The target was pyridoxamine 5'-phosphate oxidase from Actinomycetes.

Target sequence: MSEPESHDEQVAKLVELTKDARTAFLTTRDEHGHLVGRPMARQDVDLDADLWFITERDSRKVAHIAADPKVGVTLGTSDSWVSLSGVASVVDDNEKLHELWNQFTDAWLPEGPDSPNAVLIHVRADQAEYWSPPVGGRVATLVSLIKSKVTGQRYDGGDNQVVTDL

Starting minibinder sequence: ARELVRDFVRISIYPFEGDLSRVEAALERLIARTDDPEIAAAAEEERRRVRAFIERHGSDLFAAFR

Structure prediction before any mutation:
Amino acid sequence: MSEPESHDEQVAKLVELTKDARTAFLTTRDEHGHLVGRPMARQDVDLDADLWFITERDSRKVAHIAADPKVGVTLGTSDSWVSLSGVASVVDDNEKLHELWNQFTDAWLPEGPDSPNAVLIHVRADQAEYWSPPVGGRVATLVSLIKSKVTGQRYDGGDNQVVTDL
Amino acid sequence: ARELVRDFVRISIYPFEGDLSRVEAALERLIARTDDPEIAAAAEEERRRVRAFIERHGSDLFAAFR
């Protein structure tokens, strides 16, 4: 017997699955209509509503977002994956740039957070889907063998949920 | 620390258009600027790997596509 997960529980599960993911794959639509992507450092910011990235103003991804703000963001860990679809915007907010600036960004953009070429990308998530194995992913493979020998019960599949209204 | 620096290298390839000399320069800046000795050590290791790759294959990772 199971009860339907509430929206809050779905968002909490989404956050749990992605809280250690530091790299995201951001997909934008280019000038030819192709979907193109690149790895991005997800800034150390709460995932419950928004994603933030630091990038260069004169980059292709910024031009893509200006022309078509619909984006996809994929995050993953060793055994779990998240797919977000949402709307990106290029944000000039120097205070937030200073707040999010870290040693990796500093090495990447040596002119610093006051450079006119340093900008933020904000992604408002509209929908997310996540995949995780059951409680027994890789541990579950080991645990499921033990259960199977004792009880004979079948191994359950993983979760697949759609989170909306982020 | 080693995973963080490897992610940094991978993320840097795209904005640097596959120019590994720029990736190496960014690693050198990380080494010079970080206060975290584990990050510095990992960045030194990755810089040596990038340098070795450049010496064997050249600095333009995307040369085959130009």

All structures and binding effects described here were predicted by computation, and none was measured.

The first mutant, I11F + P15F, had higher predicted affinity than the starting design and became the parent. In the binder's first helix, I11 had rested on target T23, M40 and A41, and F11 added P39 and W108. P15 had touched only target W108, whereas F15 also reached T55, E56 and L109. Binder S12 gained a hydrogen bond to target W108, binder E17 one to the backbone of target R60, and binder R22 a salt bridge to target E56, while binder L4, L30 and R33 lost some contact. The larger rings probably filled the surface better, though neither mutation was tested alone.

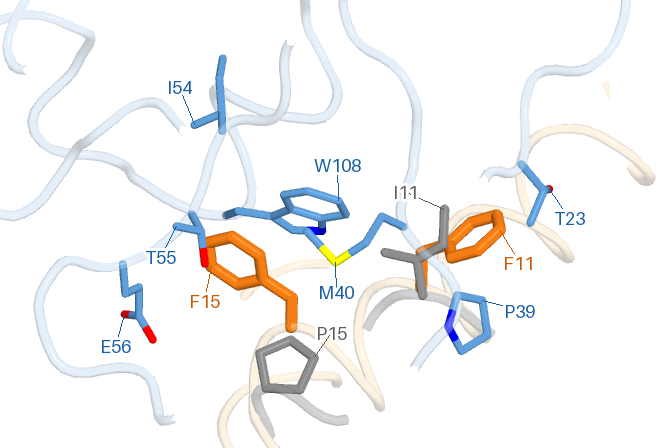
I11F + P15F beside target T23, P39, M40, T55, E56 and W108, with old side chains gray, new ones orange and target residues blue. Throughout, dashed lines are the polar contacts of just the one model drawn; a bond that most other predictions lack is treated as absent in the text.

F65H left predicted affinity about the same and was not kept. At this loop position near the binder's C-terminus, neither ring made lasting contact with the target.

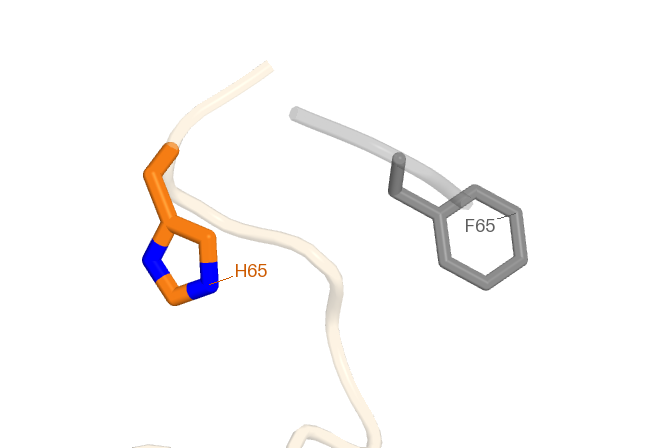
F65H, with the old binder laid onto the new pose and no target residue near enough to draw.

R10M, in the first helix, gave higher predicted affinity and was carried forward. The arginine had no consistent partner on the target, but methionine settled against target P39. A nonpolar chain plausibly suited the proline ring better than a charged one.

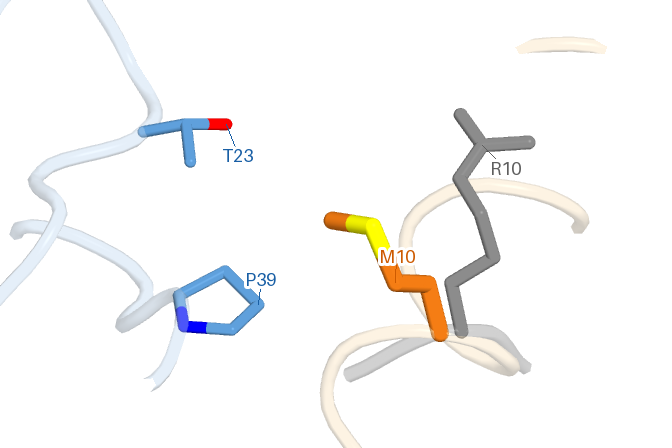
R10M near target T23 and P39.

With S12A, predicted affinity was lower than the parent's. Alanine still touched target W108 from the first helix, but lacked the hydroxyl with which serine could form a hydrogen bond. Nonpolar contact apparently did not make up for that bond.

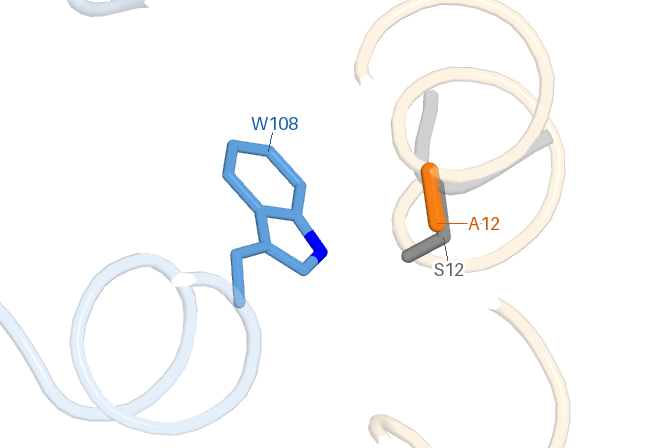
S12A next to target W108.

F11S lowered predicted affinity. The small, polar serine kept contact with target W108 but gave up T23, P39, M40 and A41. Binder M10 and Y14 also came away from target P39 and R38, and binder E17 lost its hydrogen bond, although binder A26 now met target A107. The ring may have helped seat its neighbors as well as covering its own patch.

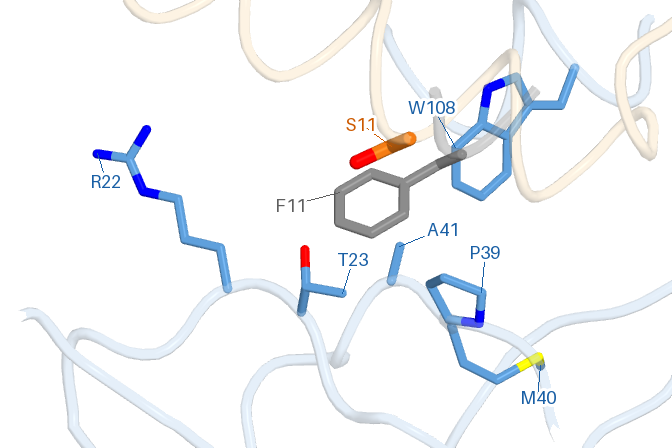
F11S among target R22, T23, P39, M40, A41 and W108.

The mutant L4M + S12L had far lower predicted affinity. In the parent's first helix, L4 lay against target F104 and S12 hydrogen-bonded to target W108. The mutant could not be placed reliably on the target, so its contacts were unknown. Leucine may have crowded W108 as well as removing the bond, but the effects of the two mutations could not be separated.

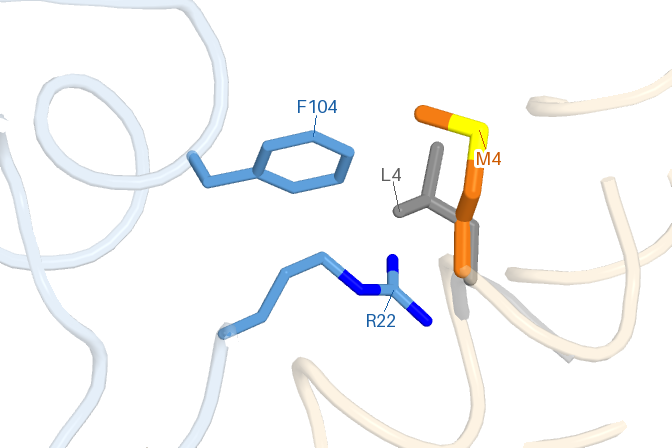
L4M near target R22 and F104, with the mutant laid onto the parent's pose.

R33K, in the second helix, made no appreciable difference to predicted affinity, and the parent was retained. Lysine preserved arginine's salt bridge to target D106, suggesting that either positive side chain would serve. Binder F16 picked up contact with target E56 without evident benefit.

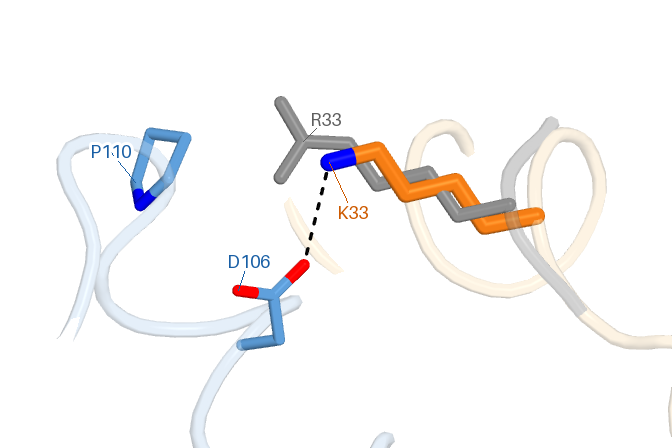
R33K beside target D106 and P110.

Predicted affinity was lower for A26Y, also in the second helix. Alanine had only grazed target A107 and W108, and tyrosine pressed against both. Binder F8 traded target A107 for A41, binder F11 reached target R22, and binder R33 hydrogen-bonded to the backbone of target D106. The added contacts did not explain the decline, though the bulky ring may have disturbed the fit around binder F8.

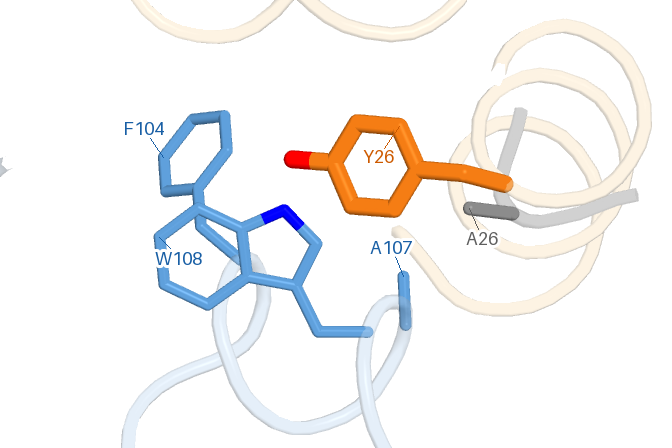
A26Y with target F104, A107 and W108.

F11V sent predicted affinity far lower, and the model found no dependable binding arrangement. Valine is hydrophobic, but was probably too short to span the target surface from T23 and M40 to W108 as phenylalanine had.

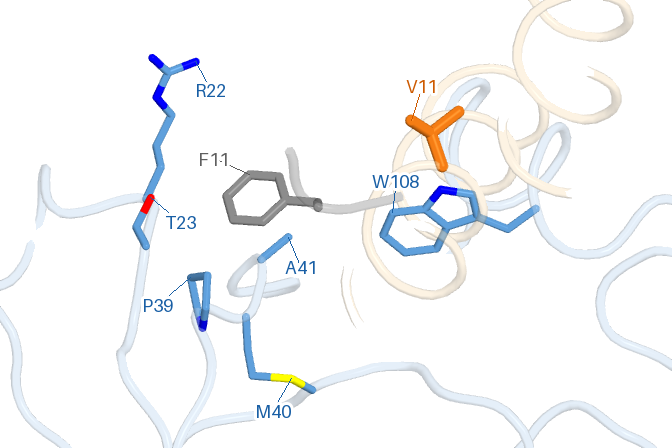
F11V superimposed on the parent's pose, near target T23, P39, M40, A41 and W108.

For F15V, predicted affinity was far below the parent's. Phenylalanine had lain against target T55, E56, W108 and L109, whereas valine kept no persistent hold on the target. This position seemed to need the reach and broad face of a ring.

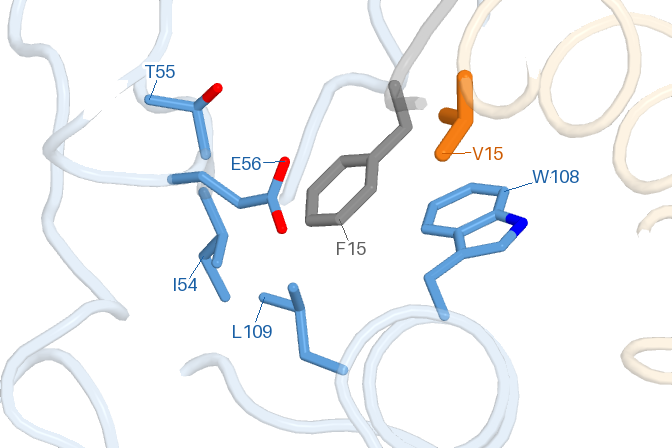
F15V near target I54, T55, E56, W108 and L109.

F11I, which restored the starting residue, gave far lower predicted affinity. No trustworthy pose emerged to show what became of the ring's contacts around target M40 and W108. The reversion showed that F11 mattered in this parent. Since even serine had cost less, size alone was not the explanation; the β-branching of isoleucine and valine may have fitted this helical site poorly.

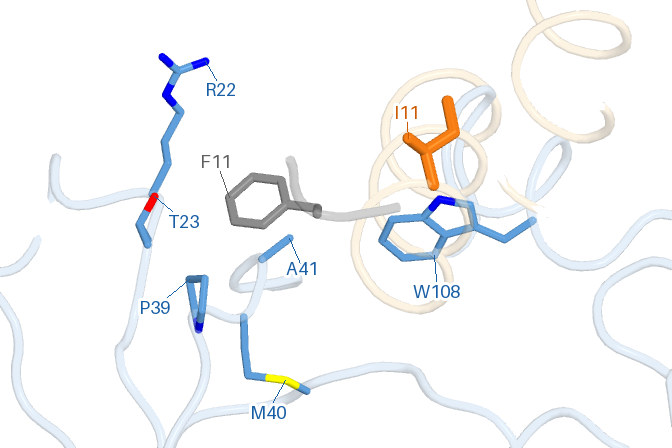
F11I overlaid on the parent's pose, beside target T23, P39, M40, A41 and W108.

Predicted affinity was higher with E45I, in the third helix, and this mutant became the parent. Neither residue engaged the target steadily, and the only new contact was between binder F16 and target E56. That contact had also appeared with R33K to no effect, so the interface offered little explanation. A change in the binder's own packing was one possibility.

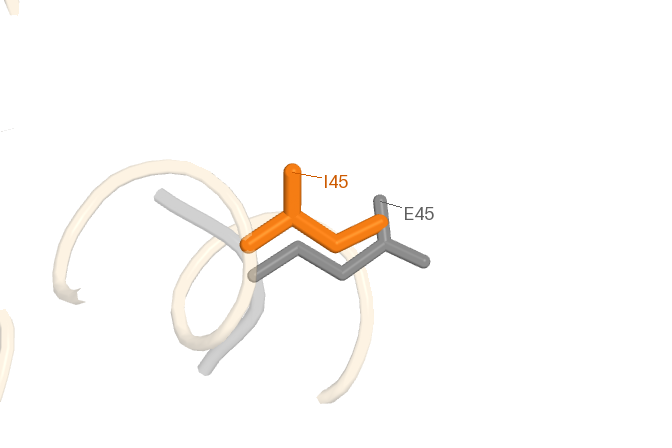
E45I, with no target residue close enough to show.

E17Q + R33N resulted in far lower predicted affinity. Binder E17, in the loop after the first helix, had touched target S59 and R60 and hydrogen-bonded to the R60 backbone. Binder R33 had formed a salt bridge with target D106 and leaned on P110. The mutant's placement was too uncertain to assign contacts. Neutral amides would be expected to weaken both polar attachments, but neither mutation could be singled out.

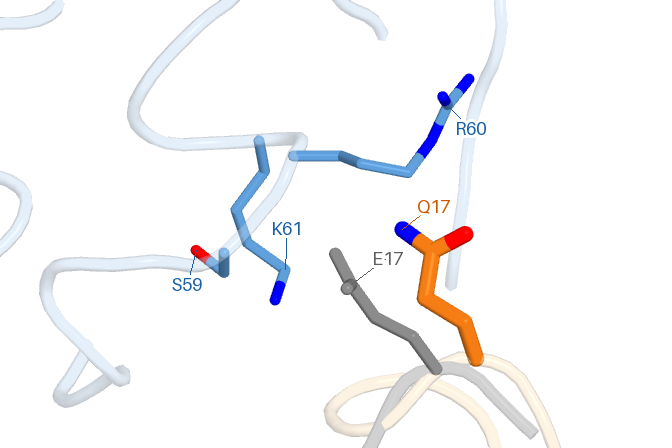
E17Q near target S59, R60 and K61, with the mutant placed on the parent's pose.

With E17D, predicted affinity was essentially unchanged, and the parent kept its glutamate. The shorter acid maintained contact with target S59 and R60, including the backbone hydrogen bond, and binder Y14 added a hydrogen bond from its backbone to target K61. The carboxylate seemed to matter more than the length of the chain.

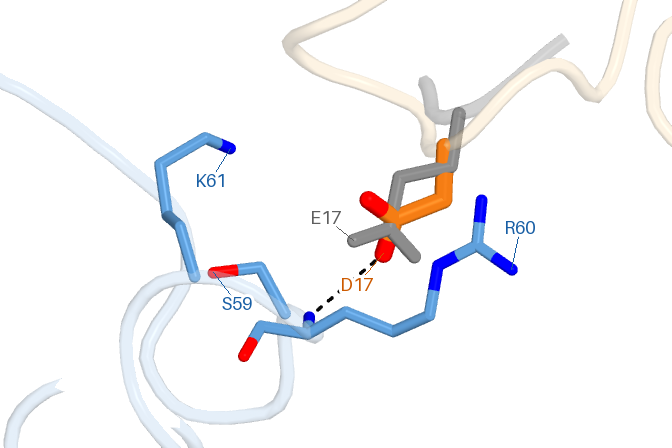
E17D beside target S59, R60 and K61.

Predicted affinity fell far lower with F15D + L30T. Binder D15 formed a hydrogen bond to target T55 and a salt bridge to K61, but it lost the ring's packing and brought a negative charge close to target E56. In the second helix, L30 had rested on target Q103 and F104, while T30 merely brushed A107. Binder R33 gained a hydrogen bond to the backbone of target D106 but left P110, and binder E17 left target S59. Lost nonpolar contact at either site, along with charge repulsion, probably outweighed the new polar bonds.

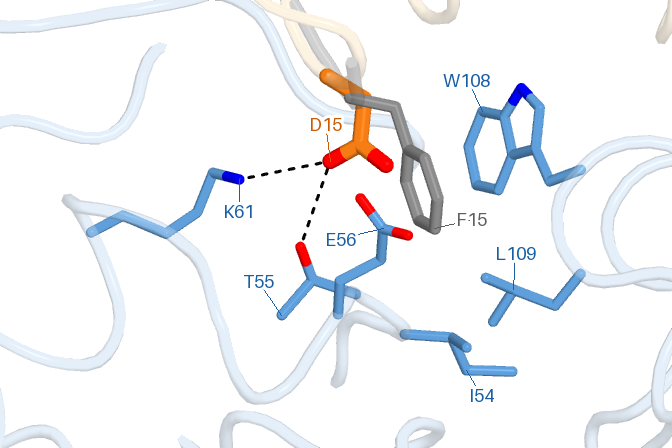
F15D among target T55, E56, K61, W108 and L109.

F65H, tried again on the parent that now carried M10 and I45, lowered predicted affinity. Binder position 65 still had no stable target contact with either side chain, but binder F16 lost touch with target E56. The effect was presumably indirect, and the earlier neutral result did not carry over to this background.

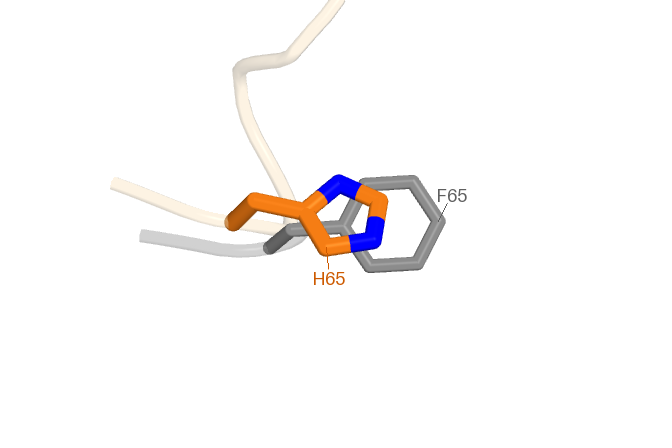
F65H, with no target residue within drawing range.

The charge reversal E17K had far lower predicted affinity than the parent. Lysine lost glutamate's hold on target S59 and R60, possibly repelled by the positive R60 and K61. The losses extended along the first helix, where binder M10, F15 and F16 parted from target P39, T55 and E56, respectively, although binder L4 regained target R22.

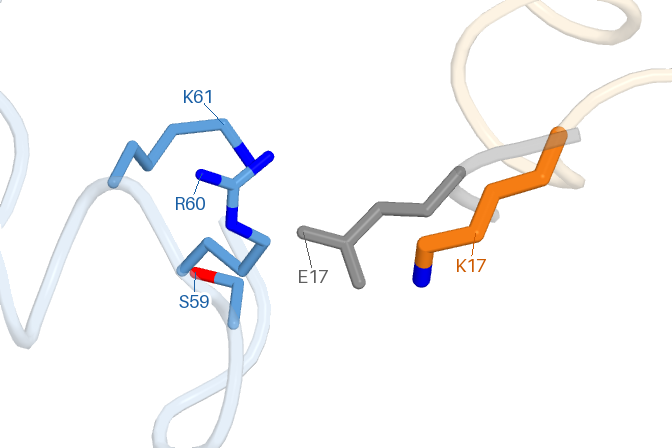
E17K near target S59, R60 and K61.

M10F kept predicted affinity roughly level and was not adopted. Phenylalanine sat against target P39 as methionine had, suggesting that either hydrophobic side chain was enough.

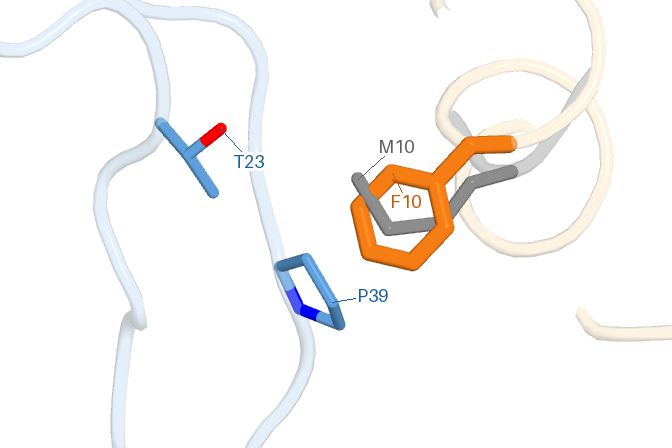
M10F beside target T23 and P39.

T34N, in the loop after the second helix, made predicted affinity far lower. Both threonine and asparagine hydrogen-bonded to target Q103, so the contacts did not account for the drop. Threonine may have been needed to shape the binder's loop.

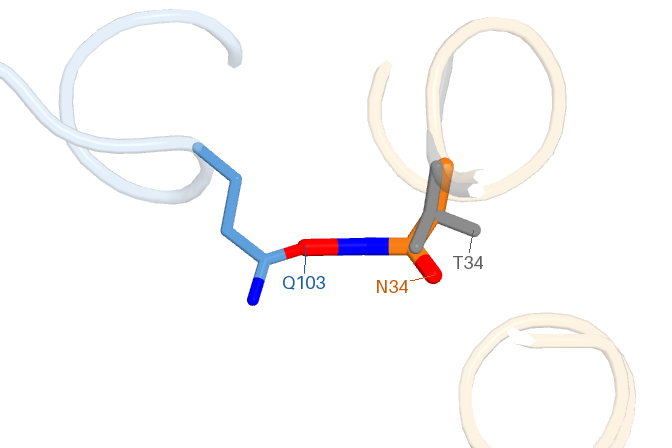
T34N next to target Q103.

The best design was R10M + I11F + P15F + E45I, which had far higher predicted affinity than the start and a confidently modelled interface.

Final sequence: ARELVRDFVMFSIYFFEGDLSRVEAALERLIARTDDPEIAAAAEIERRRVRAFIERHGSDLFAAFR

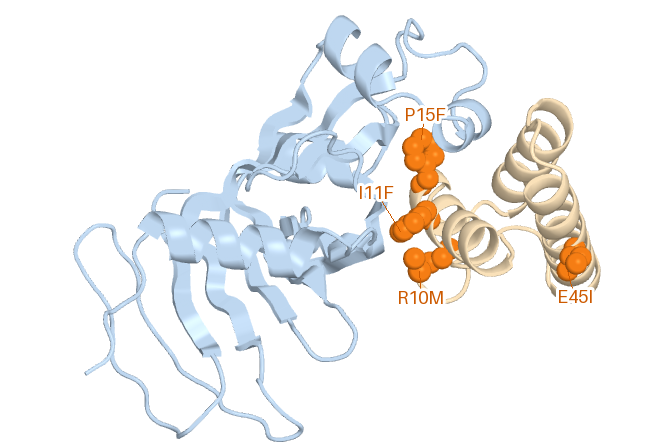
The whole final complex, with the target pale blue, the binder pale orange and the side chains of R10M + I11F + P15F + E45I as orange spheres.

Overall, the predictions favored a first helix that presented aromatic side chains around target W108. Binder F11 extended this cluster to target T23 and P39 through A41, and binder F15 to target T55, E56 and L109. Binder F8 and F16 also touched target W108, and binder Y14 covered target R38 and P39, though these positions were never varied. Beside the rings, the preferred residues were a small hydrogen-bonding serine at binder position 12 and methionine or phenylalanine at position 10.

Around that core, the models favored an acid at binder position 17 facing target S59 and R60, arginine or lysine at 33 facing target D106, and threonine at 34 facing target Q103. Binder R22, R29 and L30 added contacts to target E56, A107 and F104, respectively, but were not tested individually. Binder I45 and, in that background, F65 were preferred despite lying away from the target. The changes to avoid, by these predictions, were small or β-branched residues at binder positions 11 and 15, loss of the hydroxyl at 12, a positive charge at 17, tyrosine at 26 and asparagine at 34.